A valine on an exposed β-strand lies at the center of this site, with charged side chains around it and a helix alongside. The target is a bacterial DNA binding domain-containing protein of the excisionase family.

Target sequence: MEQYTVEQAAAVLGLHVKTVRNYVRDGRLPAVRVGKRYRIAKDDLAALAGMPPDEAIAPRRAEVSCIVQVDGLSRPELDRVSTMVLGALSGRPSGLRVEFVYDEERAHLKIIVLGGLEESAQVLRVIDALVKE

Starting minibinder, 85 residues: SPPPPMSAEEVREIVEEVFSEALGPVEVEVWDKGGNTHTFRAYAGPLEMMGKADNLSADELEEQVEEFAEFAREMLEEAAAARRQ

Modelled complex:
């Protein structure tokens, strides 16, 4: 029986690897963990690929991929912003990724926000509030 | 089923390996927040990077950090260009 990695399944399905990983996590695509990797059976992959659109529909999703650039931010201000933003995400099953890259010499901060639309909007509002203080 | 919990040292090793490949020598700090959740901070040249590993398998963490590293590499190049002026 042929087996596929998540990356190979994504290529077969014409989907982003992240999308297929979400399908595995959500249980929509059966997979078995072998060592560090998931293995997907050919029949399960074919079943997903062959479903009629209305029967295979996951909840409609909108995703955000954005970069917030904040200039003129001192190190203490960065620490406050990063602490408050990461704290706001704690204990919530949001699925949102927020990552920070800071250049102290230039006082440049880039915040990478990836995830669902509502969750991203909430985080962007928090960032806006914190940087205006 | 949820992925097996990673230790802070396992998270640190993955983050350090991936960032080192993309950015050159890095220092990495990791904090265990419980529930297979870690925050990490990494230093590469003039840059400080911060992120969170929230209930991830090792493979998932590696993949996310690879994406992060590419973005950080671009910013590191921007910083290097600015310093040559």

Everything said here about structure and binding comes from computed models, not measurements. At the start, the binder's third strand pairs with the backbone of target F100 and Y102, while its second helix lies across the central valine, V101. Each design makes one substitution in the incumbent, the best binder so far.

The first design changes E to A at position 67, on the second helix, where the glutamate forms a salt bridge with target R97. The substitution is computed to be strongly unfavorable, and E67 stays. The variant cannot be placed reliably on the target, so its contacts are unknown, but the charge pair probably helps to locate the helix.

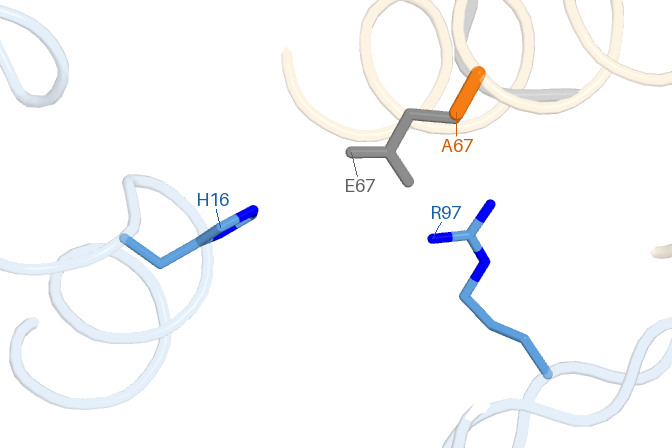
E to A at position 67, laid onto the earlier pose near target H16 and R97, with the old side chain gray, the new one orange and target residues blue. In every panel, a dashed line is a polar contact in that particular model; the text goes by what most predictions agree on, which may be fewer bonds.

Next door, F to A at position 68 removes a ring that rests on target E99 and V101. This is predicted to diminish binding and is dropped. Alanine reaches only E99, and the surroundings shift: binder L47 leaves V101, and target R97 trades its bonds to binder Q64 and E67 for a salt bridge with E63. The ring likely both covers the valine and keeps its neighbors aligned.

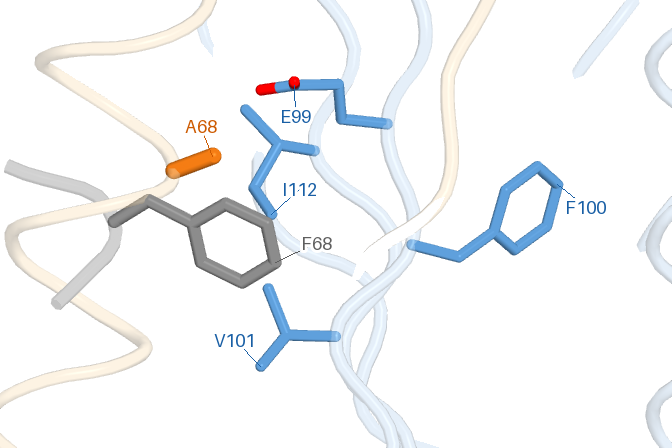
F to A at position 68, with target E99, F100, V101 and I112.

Farther along the helix, M to E at position 75 replaces a side chain lying against target V101, H108 and K110. The change is predicted to boost binding greatly, and this design becomes the incumbent. Glutamate still touches V101 and K110 and adds a salt bridge to the lysine, although binder Q64 loses its hydrogen bond to target R97. The spot seems to suit a residue that combines packing with a well-placed polar tip.

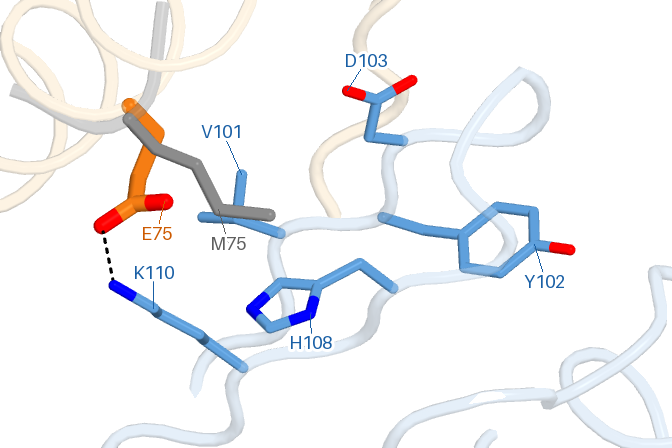
M to E at position 75, with target V101, H108 and K110.

Binder Q64 leans on target R97, and Q to E at position 64 gives it a negative charge. Predicted binding is about the same, so glutamine remains. The glutamate does form a salt bridge with R97, but may add little because binder E67 already pairs with that arginine.

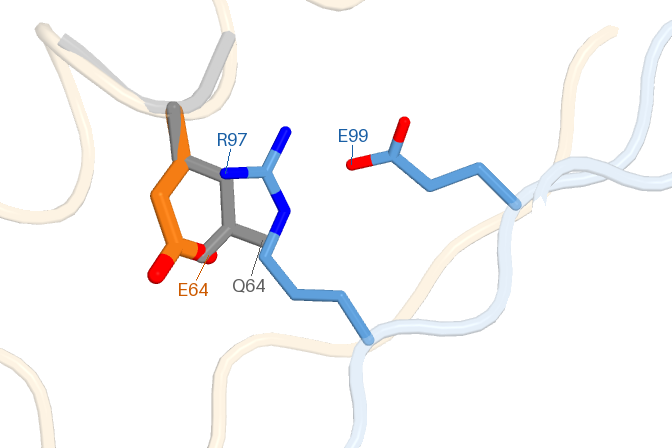
Q to E at position 64, with target R97 and E99.

On the second strand, Y to E at position 43 replaces a ring that only grazes target R75. The computed effect is neutral and the incumbent stands. Glutamate finds no lasting partner, and there was apparently little to lose.

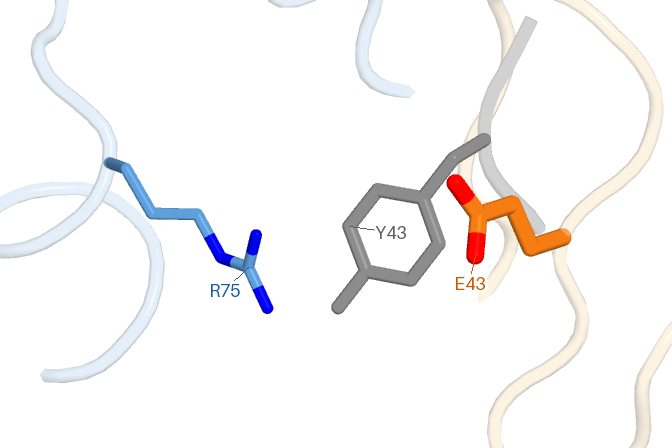
Y to E at position 43, with target R75.

E to W at position 75 puts a bulky ring in place of the glutamate that touches target V101 and pairs with K110. It is computed to be highly unfavorable, so E75 is retained. Tryptophan contacts target V101, H108, L109 and K110, and binder R83 gains a salt bridge to target D103. The wider contact presumably cannot make up for losing the charge pair with no polar bond in its place.

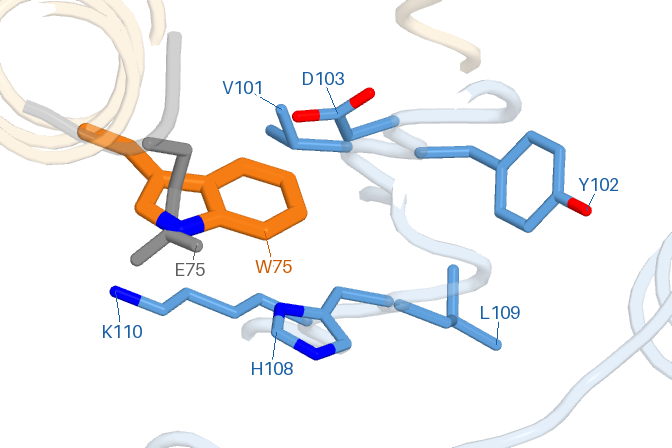
E to W at position 75, with target V101, H108, L109 and K110.

In the third strand, E to Y at position 48 alters a residue that bonds to the backbone of target Y102 and pairs with R75, but also sits near the like-charged D79. Binding is predicted to change little, and the substitution is not kept. Tyrosine preserves the backbone bond, hydrogen bonds to R75 and D79, and lies against R75, L78 and Y102. These gains may simply balance the lost salt bridge.

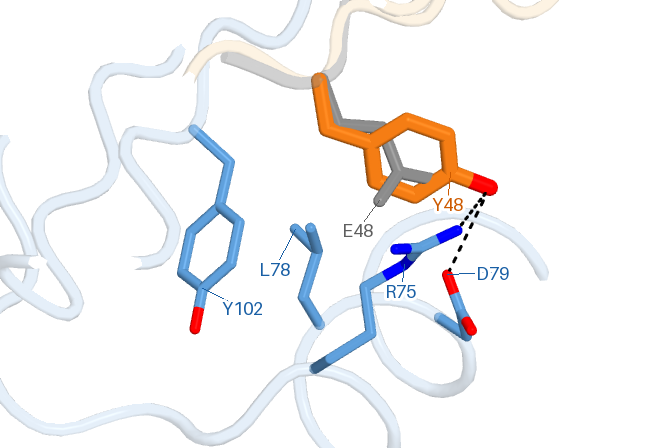
E to Y at position 48, with target R75, L78, D79 and Y102.

P to K at position 2 changes a residue in the binder's N-terminal loop that has no stable contact with the target. The result is computed to be neutral, leaving proline in place. Lysine makes no steady contact either.

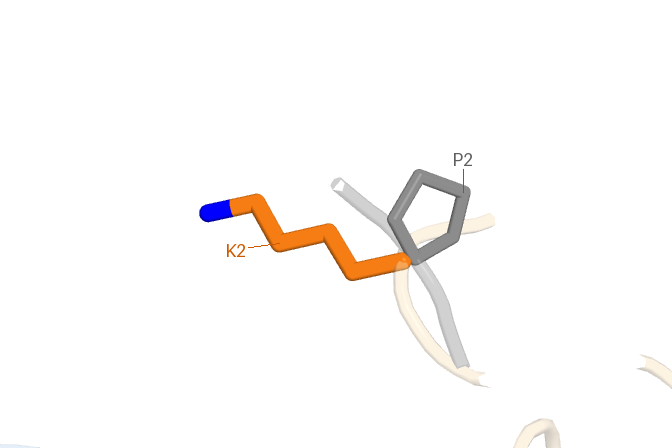
P to K at position 2, with no target residue near enough to draw.

Back on the third strand, K to M at position 52 removes a hydrogen bond to the backbone of target L89. This is computed to be favorable and is carried forward. Methionine settles against L89 and S90 on the target helix, a patch that seems better served by a flexible nonpolar chain than by a charged amine.

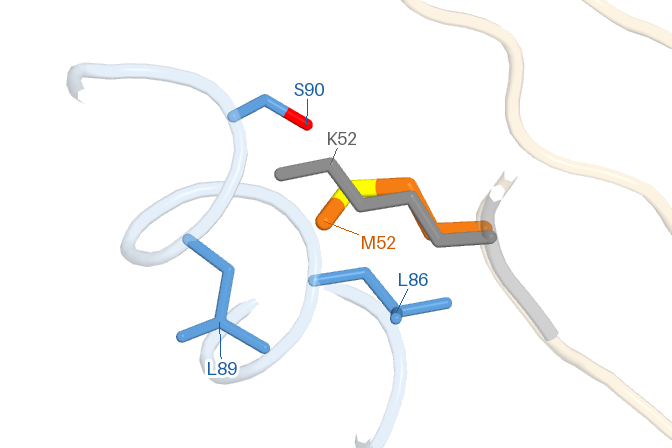
K to M at position 52, with target L86, L89 and S90.

S to N at position 1 swaps the binder's terminal residue, which has no regular partner on the target. Predicted binding holds level, and serine stays. Asparagine is just as unengaged, consistent with a tail outside the interface.

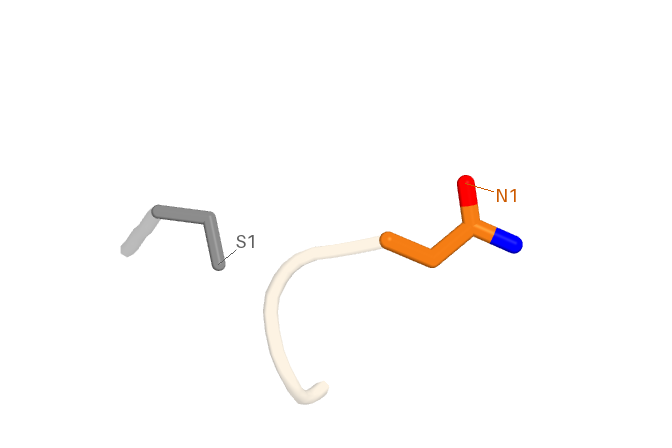
S to N at position 1, with no target residue in drawing range.

E to I at position 48 again replaces the glutamate that pairs with target R75 close to D79. The substitution is predicted to boost binding, giving a new incumbent. Isoleucine rests on R75 and Y102 and keeps the backbone bond. Binder R41 now forms a salt bridge with target D79, and binder P46 gains a backbone hydrogen bond with target E104. Since tyrosine also removed the charge without benefit, the likely advantage is a compact, β-branched side chain that steadies the strand pairing.

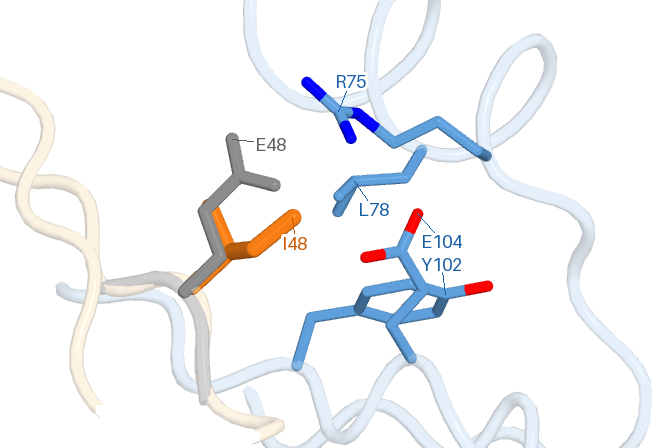
E to I at position 48, with target R75, L78, Y102 and E104.

Near the end of the second helix, R to Q at position 83 gives up a salt bridge with target E105. The models show no appreciable change, and arginine is kept. Glutamine hydrogen bonds to the same loop residue, which may be enough at this edge of the site.

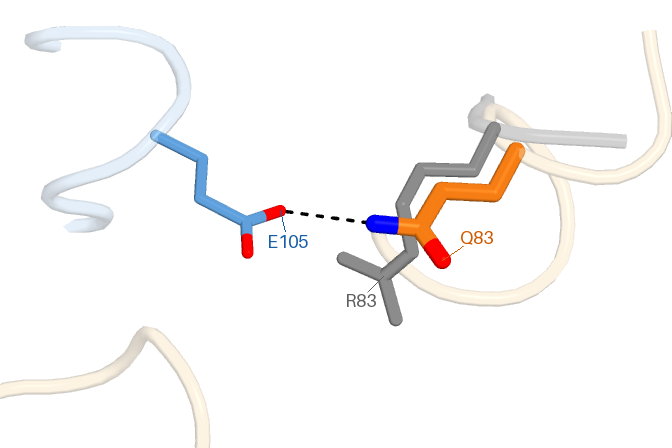
R to Q at position 83, with target E105.

L to I at position 47 reshapes a third-strand side chain that contacts target V101 and D103. It is computed to be neither favorable nor unfavorable, so leucine remains. Isoleucine touches only D103, and binder M49 also loses V101, while binder R83 picks up a possibly compensating salt bridge with D103.

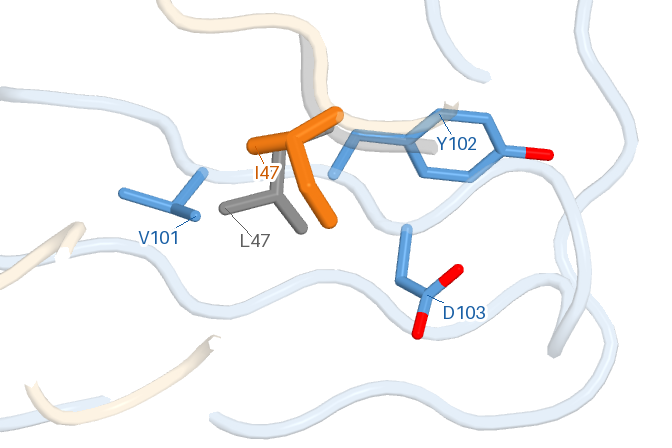
L to I at position 47, with target V101, Y102 and D103.

E to D at position 67 shortens the acid that pairs with target R97. Predicted binding is essentially unchanged, and the incumbent holds. Aspartate keeps the salt bridge, which, together with the alanine result, suggests that charge matters more than length here.

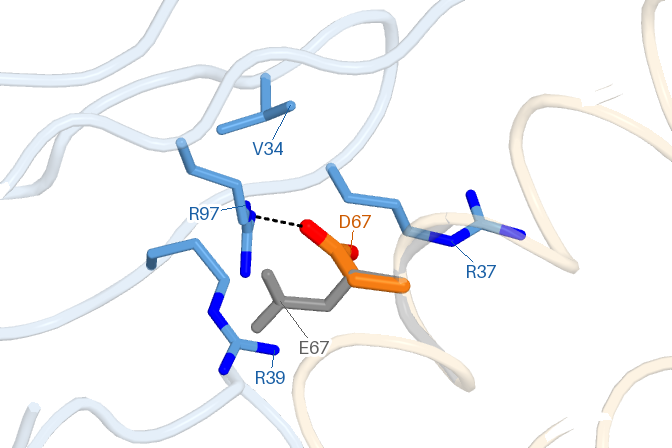
E to D at position 67, with target V34, R37, R39 and R97.

Y to R at position 43 puts a positive charge where tyrosine brushes target R75. The computed outcome is neutral, and the substitution is set aside. Arginine reaches target E104 for a salt bridge, but it lies near the like-charged R75, and binder R41 loses its pairing with target D79. The effects plausibly cancel.

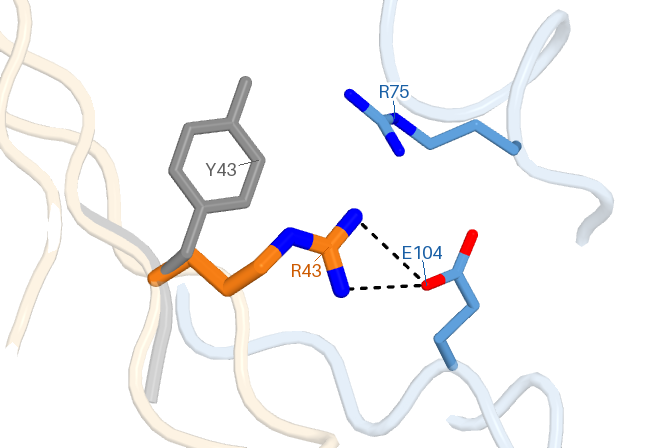
Y to R at position 43, with target R75 and E104.

On the first strand, K to R at position 33 exchanges a basic residue resting against target S90. No real shift in binding is predicted, so lysine stays. Arginine makes the same contact with similar chemistry.

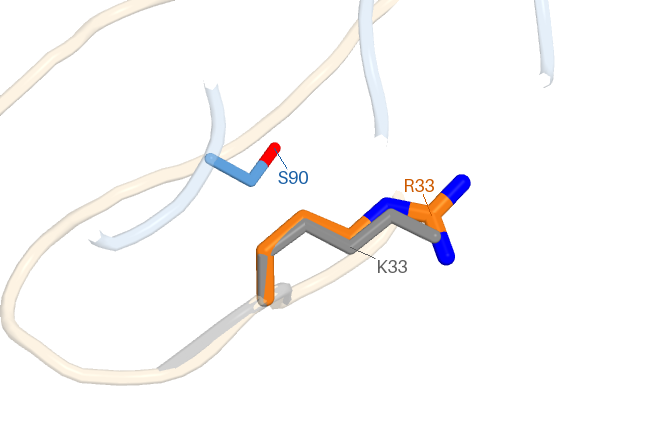
K to R at position 33, with target S90.

E to Y at position 75 replaces the acid that contacts target V101 and bridges to K110. The design is computed to be on a par with the incumbent, which keeps E75. Tyrosine lies against target V101, Y102, D103, H108 and K110, and hydrogen bonds to both the backbone and side chain of H108. Binder F68 also gains contact with target F100, and binder R83 with target D103. The bonds to H108, which tryptophan lacked, may stand in for the salt bridge.

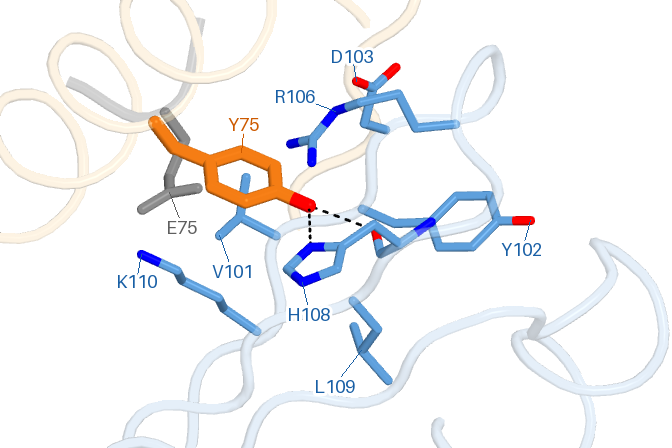
E to Y at position 75, with target V101, Y102, D103, H108 and K110.

The best design overall carries M to E at position 75, K to M at position 52 and E to I at position 48. Its interface is modelled with confidence, and it is predicted to bind far better than the start.

Its sequence: SPPPPMSAEEVREIVEEVFSEALGPVEVEVWDKGGNTHTFRAYAGPLIMMGMADNLSADELEEQVEEFAEFAREELEEAAAARRQ

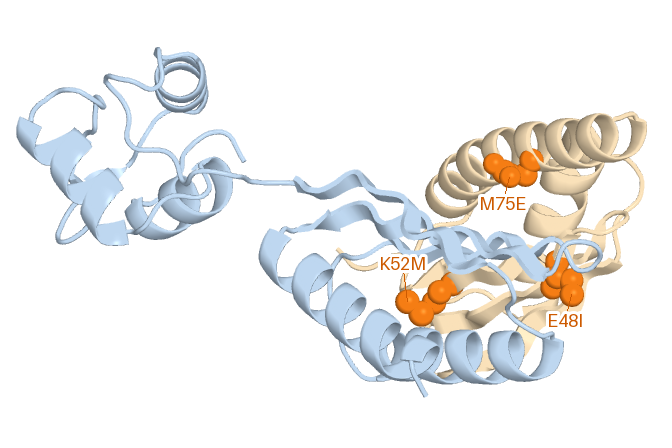
The whole final complex, with the target pale blue, the binder pale orange and side chains that differ from the start as orange spheres.

The predictions favor a binder whose strand pairs with the backbone of target F100, Y102 and E104 and presents nonpolar side chains to the target helix. That means a β-branched residue at position 48 and methionine at 52, with M50, which was not varied, between them. On the binder helix, they favor a large hydrophobic residue at 68 over target V101, alongside the untested F71. Position 67 calls for an acid of either length facing target R97. Position 75 does best with a residue that both packs and makes a polar bond, either glutamate to target K110 or tyrosine to H108.

The models argue against alanine at 67 or 68, and against bulk without a polar partner at 75. They show no gain from the extra salt bridges tried at 43 and 64, or from changes to the N-terminal tail.